# Nanobody mutants against UPF0225 protein GHA_02128

Target, UPF0225 protein GHA_02128: MPLSPHAACPCGRTTAQGLPVAYADCCARFVEHFDTAPAPDAEHLMRSRYSAFVTENAPYLLATWHPSQRPATLDFEAGAKWLGLQVKAFQATGAATAEVEFVARFRVGGRAVRLHERSRFVHEDGRWFYVDGDQF

Starting nanobody (numbered sequentially): QVQLQESGGGLVQAGGSLRLSCAVSGIQQTPAINYWYRQAPGKQRELVAIILIDGSTNYADSAKGRFTISRDNTKNTVYLQMDNLKPEDTAVYYCNALNMMAHYWGQGTQVTVSS

Computed backbone of the complex, before any changes:
């Protein structure tokens, strides 16, 4: 389901005043312009991938997955509802590597589920890629 | 890559029991959130049970008190113990893992409960 460009970005980024940032001014910059506008760092990539999960954008998710760990296909749970994202930490771990720790919530079967992950990212050939992560 | 394979389905009389297994293979750095779903002919797929990373569980109302989800992390295997089976439990049962925000599905195993 496509998002209005004026809707709040699913990733939950806010301005300095705590106001929601619109999708068009946030993750859409990368999701909708993949060939020309790579995410500038792992934190921006992770947020854009969350927005792509919310909008069920399999091409973007597969293209930003590092080939070493990329699934052949992605399936989305019909009727699943993402409830939000909180980025907890973001740090470089090497010259071309980084980690992002986050909590995402979604609803399935009438129950909210908390997903807490520290994800690993690499920068190759001018782009950041998601590799894998640890779940808590 | 992560792969899931169900086993343990079959034909059983009402009131009987079956234990389904789901072998998880691929690169596994931490436990995933694991699910069992089922789909009866002509019906939508429905969630049966969920086991979270911390081991806590939740069940659909139709399964409560009769079905038990469990996980053995040393064997990378998820189980569904199904007791006191009823004809309405007849369905293809699928295991699923949520890992790195992606769902991975098995091929399914048929459970048939005769009256």
């Amino acid at each position: 389901m496509p998002l209005s460009p004026h809707a709040a970005c699913p990733c939950g980024r806010t301005t300095a005043q705590g106001l929601p940032v619109a999708y068009a001014d946030c993750c859409a910059r990368f999701v909708e312009h993949f060939d020309t506008a790579p995410a500038p760092d792992a934190e921006h990539l992770m947020r854009s991938r969350y927005s792509a999960f919310v909008t069920e954008n399999a091409p973007y998710l597969l293209a930003t997955w590092h080939p070493s760990q990329r699934p052949a296909t992605l399936d989305f749970e019909a009727g699943a509802k993402w409830l939000g994202l909180q980025v907890k930490a973001f740090q470089a771990t090497g010259a071309a590597t980084a980690e992002v720790e986050f909590v995402a919530r979604f609803r399935v079967g009438g129950r909210a589920v908390r997903l807490h992950e520290r994800s690993r990212f690499v920068h190759e050939d001018g782009r950041w890629f998601y590799v894998d992560g640890d779940q808590f | 890559q992560v792969q899931l394979q169900e086993s343990g389905g079959g034909l059983v009389q009402a009131g009987g029991s079956l234990r389904l297994s789901c072998a998880v293979s691929g690169i596994q750095q931490t436990p995933a959130i694991n699910y069992w779903y089922r789909q009866a002919p002509g019906k939508q797929r429905e969630l049966v049970a969920i086991i979270l990373i911390d081991g806590s569980t939740n069940y659909a109302d139709s399964a409560k008190g009769r079905f038990t989800i469990s996980r053995d992390n040393t064997k990378n295997t998820v189980y569904l113990q199904m007791d006191n089976l009823k004809p309405e439990d007849t369905a293809v049962y699928y295991c699923n893992a949520l890992n790195m925000m992606a769902h991975y599905w098995g091929q399914g195993t048929q459970v048939t409960v005769s009256s």

All structures were computer models, and the effects on binding were predicted from their interfaces, not measured.

1. The starting nanobody, as the initial reference, received p.Leu52Val and p.Leu98Tyr. Leu52 had no consistent target contact, while Leu98 in CDR3 rested on target Phe106 and Leu115. The pair was predicted to weaken binding and was dropped. The mutant could not be placed reliably on the target, possibly because tyrosine was too bulky for the space leucine had filled.

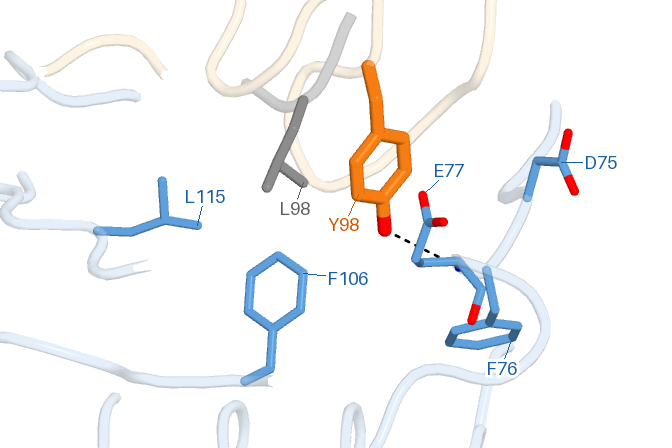
The p.Leu98Tyr change near target Phe106 and Leu115, with the old side chain gray, the new one orange and target residues blue. The close-ups each come from a single predicted structure, whose polar contacts are dashed; the discussion ignores those that don't recur across predictions.

2. This mutant combined p.Tyr35Arg and p.Met100Pro. Tyr35 in CDR1 grazed target Phe106 and Val108, and Met100 in CDR3 lay against target Glu117, Tyr130 and Asp132. In the models, the changes appeared to compromise binding, so the reference stood. No dependable binding mode emerged. Proline may have distorted CDR3, or arginine may have been ill suited to tyrosine's nonpolar neighbors.

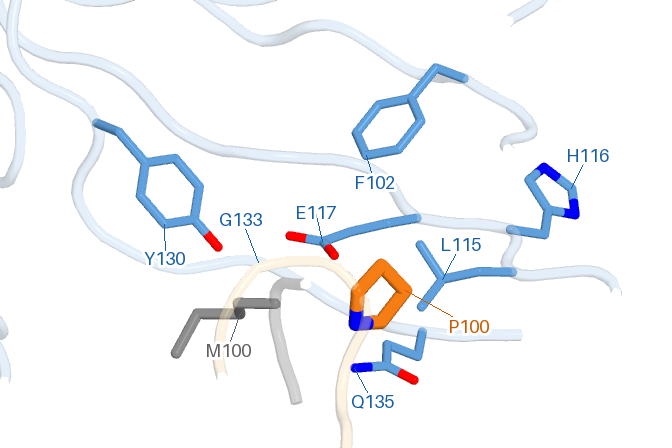
The p.Met100Pro change, overlaid on the reference pose, near target Glu117 and Tyr130.

3. Here p.Pro31Gln and p.Leu52Asn were examined. Pro31 in CDR1 only brushed target Gln135, and Leu52 in CDR2 had no regular partner. Predicted binding was enhanced, and the mutant became the reference. Gln31 lay against target Gln135 and hydrogen-bonded to its backbone, while Asn52 stayed unengaged. Binder Tyr37 gained a hydrogen bond to target Glu77, and binder Asp61 a salt bridge to target Arg111; binder Thr30 and Met100 lost target Asp134 and Glu117, respectively. The glutamine amide plausibly helped, though neither change was tested alone.

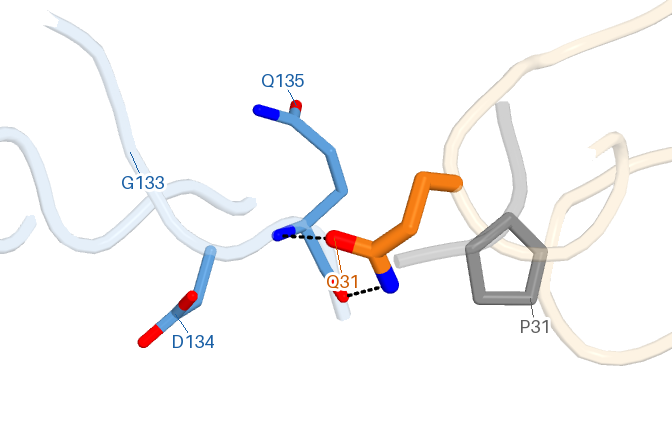
The p.Pro31Gln change beside target Asp134 and Gln135.

4. The changes were p.Asn58Asp and p.Met100Arg. Asn58 in CDR2 leaned on target Arg111, and Met100 on target Tyr130 and Asp132. The mutant outperformed the reference in predicted binding and replaced it. Asp58 only skimmed Arg111, whereas Arg100 kept methionine's partners, reached target Trp65 and hydrogen-bonded to the backbone of target Gln69. Each new charge sat near an opposite one on the target, which may explain the gain.

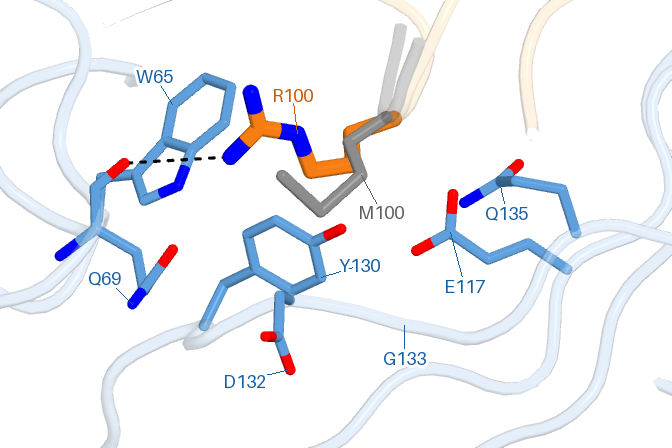
The p.Met100Arg change among target Trp65, Gln69, Tyr130 and Asp132.

5. This mutant carried p.Asp58Val and p.Leu98Arg. Asp58 lightly touched target Arg111, and Leu98 sat against target Phe106 and Leu115. There was reason to expect much weaker binding, and neither change was kept. The complex could not be modelled with confidence. A likely cause was the cost of burying a charge on a hydrophobic patch, perhaps compounded by removing the acid near Arg111.

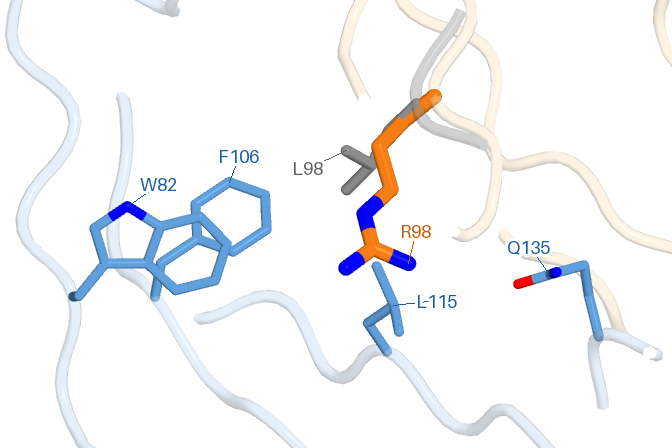
The p.Leu98Arg change, overlaid on the reference pose, near target Trp82, Phe106 and Leu115.

6. Next came p.Tyr59Gln and p.Met101Val. The backbone of Tyr59 in CDR2 hydrogen-bonded to target Arg111, and Met101 in CDR3 nestled among target Tyr50, Phe53, Trp82 and Phe102. The prediction was that binding weakened greatly, and the reference was retained. No reliable placement was found. Short, branched valine probably could not fill the aromatic pocket as flexible methionine had, although Gln59 may also have contributed.

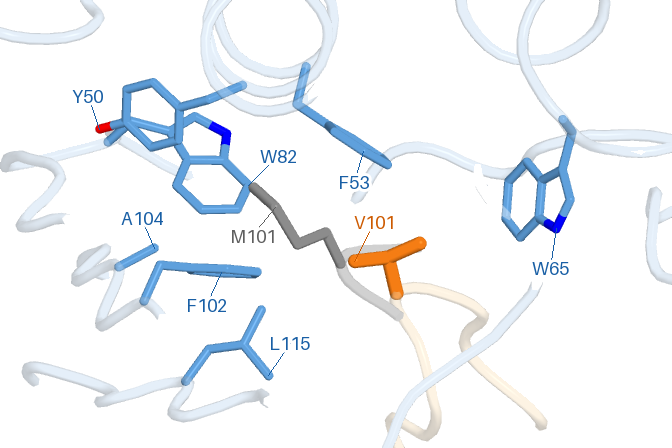
The p.Met101Val change among target Tyr50, Phe53, Trp82 and Phe102.

7. The changes p.Tyr35Arg, p.Ile50Leu and p.Ile53Arg were made together. Tyr35 grazed target Phe106, Val108 and Val113; in CDR2, Ile50 rested on target Arg111, and Ile53 on target Gln135 and Phe136. As computed, the set appeared to compromise binding severely and was discarded. The mutant's orientation was uncertain, so contacts could not identify a cause. Both arginines would have brought charge to largely nonpolar surfaces, a plausible penalty.

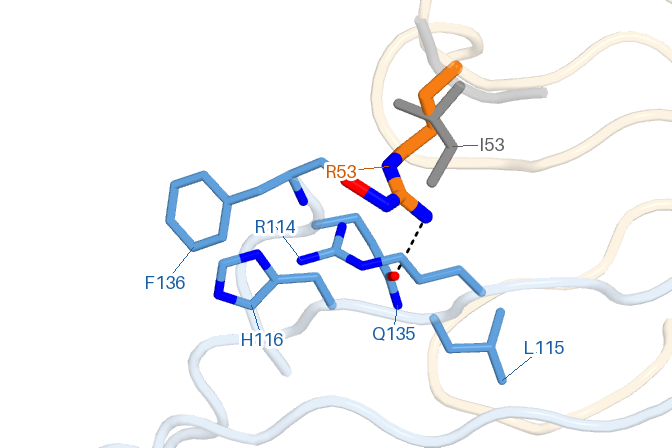
The p.Ile53Arg change near target Arg114, Gln135 and Phe136.

8. Here p.Tyr35Ile was examined with p.Ala102Tyr. Tyr35 lightly touched target Phe106, Val108 and Val113, and Ala102 in CDR3 just reached target Phe53, Trp65 and Leu74. Predicted binding was diminished, and the reference stayed. Ile35 made no consistent contact. Tyr102 pressed on Trp65 and Leu74 and hydrogen-bonded to the backbone of target Thr73, but missed Phe53. The lost contacts may have outweighed the new ones.

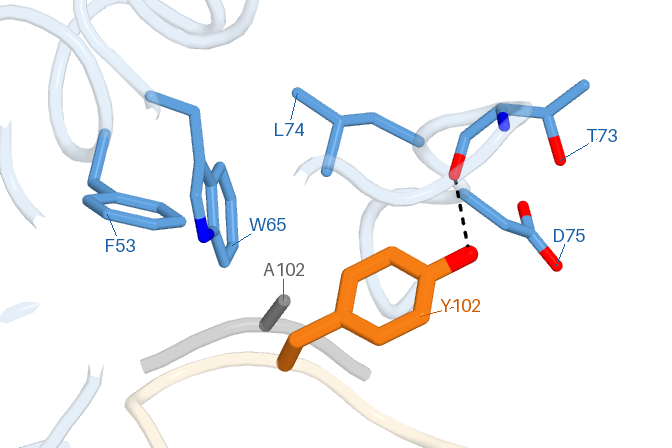
The p.Ala102Tyr change near target Trp65, Thr73 and Leu74.

9. This mutant paired p.Ile53Val with p.Ala102Val. Ile53 lay against target Gln135 and Phe136, while Ala102 skimmed target Phe53, Trp65 and Leu74. Its modelled binding surpassed that of the reference, and both changes were carried forward. Val53 preserved isoleucine's contacts, and Val102 settled firmly against the residues alanine had only skimmed. Better filling of that hydrophobic hollow was the likeliest explanation, though the changes were not separated.

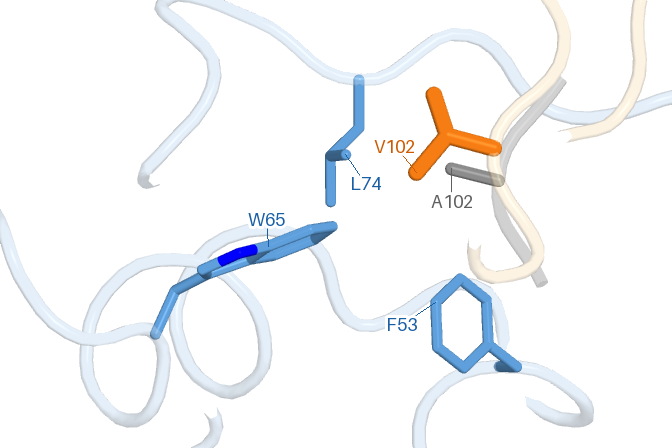
The p.Ala102Val change beside target Phe53, Trp65 and Leu74.

10. The changes were p.Gln31Asn and p.Asn99Tyr. Gln31 rested on target Gln135 and hydrogen-bonded to its backbone, and Asn99 in CDR3 brushed the same residue. The models gave reason to expect weaker binding, so both were dropped. Asn31 hydrogen-bonded to Gln135 through its own backbone but lost the packing, and Tyr99 only grazed target Gly133 and Gln135. Binder Arg100 gained a backbone hydrogen bond to Gln135 but left target Trp65. Asparagine may have been too short to stand in for glutamine.

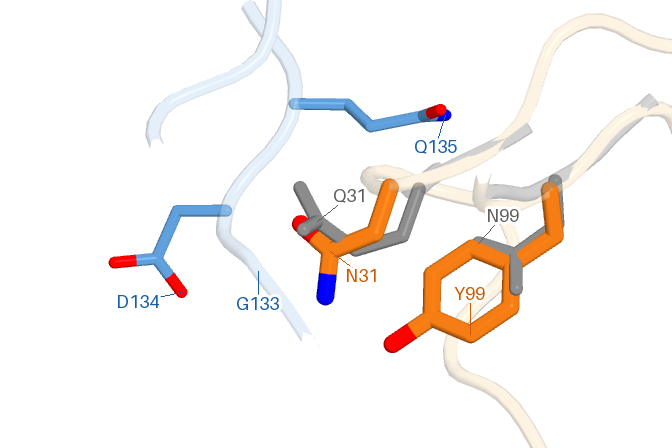
The p.Gln31Asn and p.Asn99Tyr changes near target Gly133 and Gln135.

11. This mutant carried p.Gln31Phe and p.Arg100Leu. Gln31 packed against and hydrogen-bonded to target Gln135, and Arg100 lay across target Trp65, Tyr130 and Asp132. The pair was predicted to weaken binding and was not kept. Phe31 scarcely reached Gln135. Leu100 contacted target Glu117, Asp132 and Gly133, with its backbone bonded to Gln135. Binder His103 gained a hydrogen bond to target Glu77, while binder Val102 lost target Phe53. Both sites probably preferred polar side chains to purely hydrophobic ones.

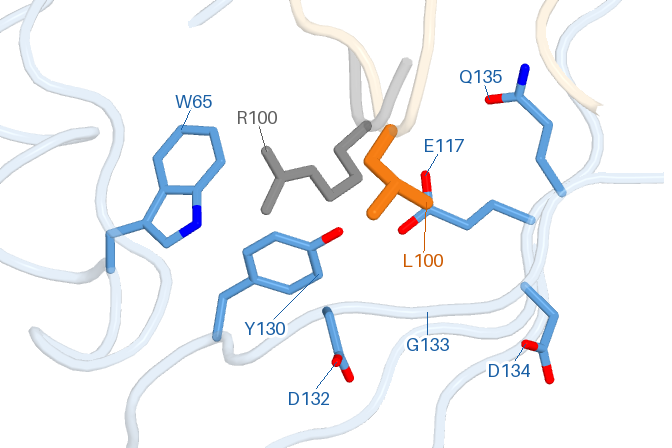
The p.Arg100Leu change among target Trp65, Glu117, Tyr130 and Asp132.

12. Next came p.Ile33Glu and p.Arg100Lys. Ile33 in CDR1 sat on target Val113, and Arg100 on target Trp65, Tyr130 and Asp132. In the models, binding appeared severely compromised, and the reference stood. No trustworthy arrangement emerged. A carboxylate against nonpolar Val113 was a likely liability, and lysine, though still positive, lacked the flat guanidinium group that suits aromatic neighbors.

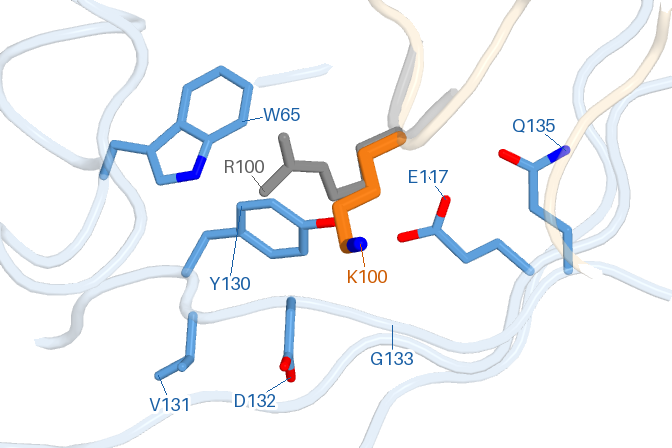
The p.Arg100Lys change near target Trp65, Tyr130 and Asp132.

13. Here p.Gln31Asn was examined with p.Tyr59Asn. Gln31 lay against and hydrogen-bonded to target Gln135, and the Tyr59 backbone bonded to target Arg111. Computed binding was diminished, and neither change was retained. Each asparagine bonded to the same partner through its backbone, but the packing on Gln135 disappeared, again suggesting that position 31 needed glutamine's length. Binder Val102 also lost target Phe53. Binder Lys64 no longer sat near the like-charged Arg111, which apparently did not compensate.

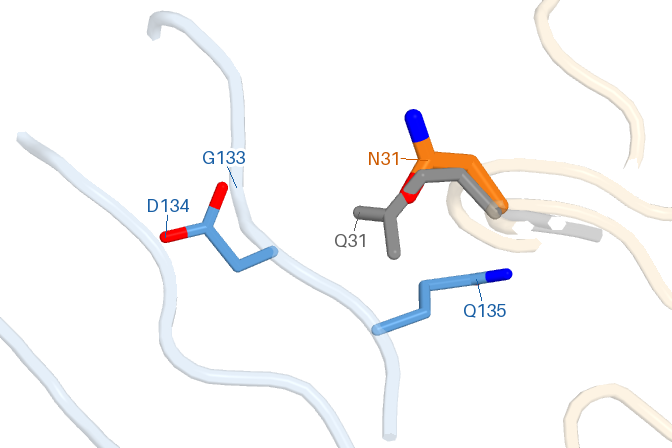
The p.Gln31Asn change beside target Asp134 and Gln135.

14. This mutant combined p.Asp58Glu, p.Arg100Met and p.Val102Leu. Asp58 rested on target Arg111; Arg100 on target Trp65, Tyr130 and Asp132; and Val102 on target Phe53, Trp65 and Leu74. Its predicted binding fell far short of the reference, which was kept. Glu58 only brushed Arg111, Met100 traded Trp65 for target Glu117, and Leu102 traded Phe53 for target Pro71. Binder His103 gained a hydrogen bond to target Glu77. Losing aromatic contacts and the positive charge near Asp132 may together have caused the drop.

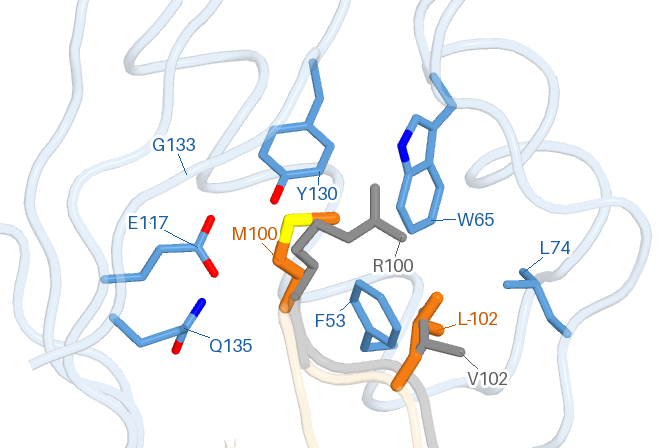
The p.Arg100Met and p.Val102Leu changes near target Phe53, Trp65, Leu74 and Tyr130.

15. The changes were p.Ile33Val, p.Tyr59Glu and p.Leu98Ile. Ile33 touched target Val113, the Tyr59 backbone bonded to target Arg111, and Leu98 lay on target Phe106 and Leu115. There was reason to expect stronger binding, and the mutant became the reference. Those contacts all persisted, and Val33 also reached Leu115. Binder Tyr35 now hydrogen-bonded to target Glu77 and pressed on target Val108, while binder His103 met Phe106. The reshaped aliphatic side chains may have allowed closer seating, and Glu59 may have complemented the charge of Arg111.

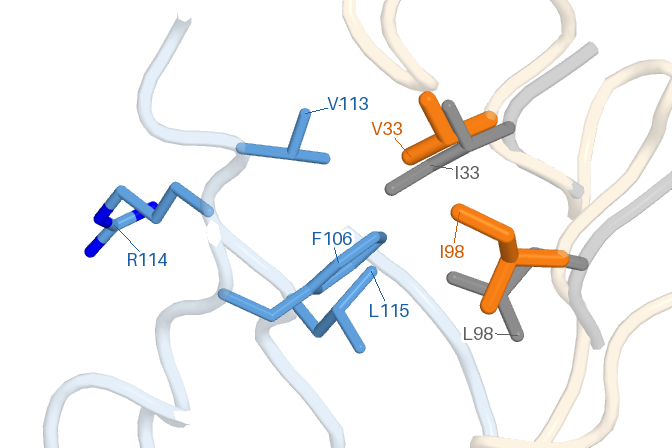
The p.Ile33Val and p.Leu98Ile changes near target Phe106, Val113 and Leu115.

Mutant 15 was the best design overall, with a confidently modelled interface and far better predicted binding than the start. It carried p.Pro31Gln, p.Ile33Val, p.Leu52Asn, p.Ile53Val, p.Asn58Asp, p.Tyr59Glu, p.Leu98Ile, p.Met100Arg and p.Ala102Val.

Final nanobody: QVQLQESGGGLVQAGGSLRLSCAVSGIQQTQAVNYWYRQAPGKQRELVAIINVDGSTDEADSAKGRFTISRDNTKNTVYLQMDNLKPEDTAVYYCNAINRMVHYWGQGTQVTVSS

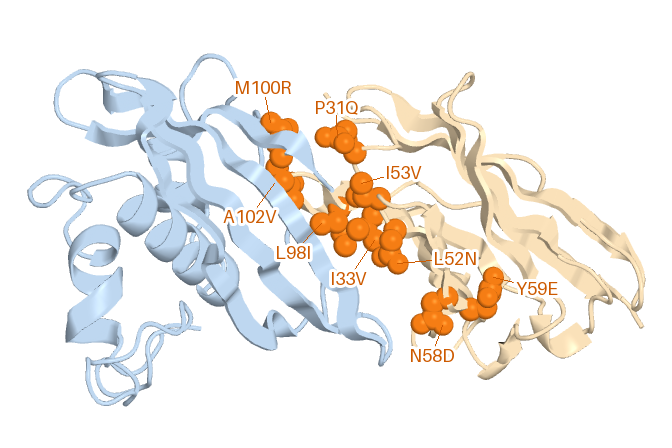
The final complex, with the target pale blue, the binder pale orange and side chains that differ from the start as orange spheres.

The predictions favored a largely hydrophobic CDR3: Ile98 on target Phe106 and Leu115, Met101 in the aromatic pocket, and a compact Val102 against target Phe53, Trp65 and Leu74. At binder position 100 they favored arginine, which in the final model lay on target Trp65 and Tyr130 and formed a salt bridge with target Asp132.

Around this core, they favored binder Gln31 for hydrogen bonding to target Gln135, small aliphatic residues at 33 and 53, and tyrosine at 35. Complementary charges completed the interface, with binder Asp58 and Asp61 bridging to target Arg111, and framework Arg45 to target Glu77.

They disfavored mutants with charge at binder positions 33, 35, 53 or 98, tyrosine at 98, valine at 101, residues larger than valine at 102, or replacements for Gln31 or Arg100. Because every mutant carried several changes, these preferences for individual positions remained inferences.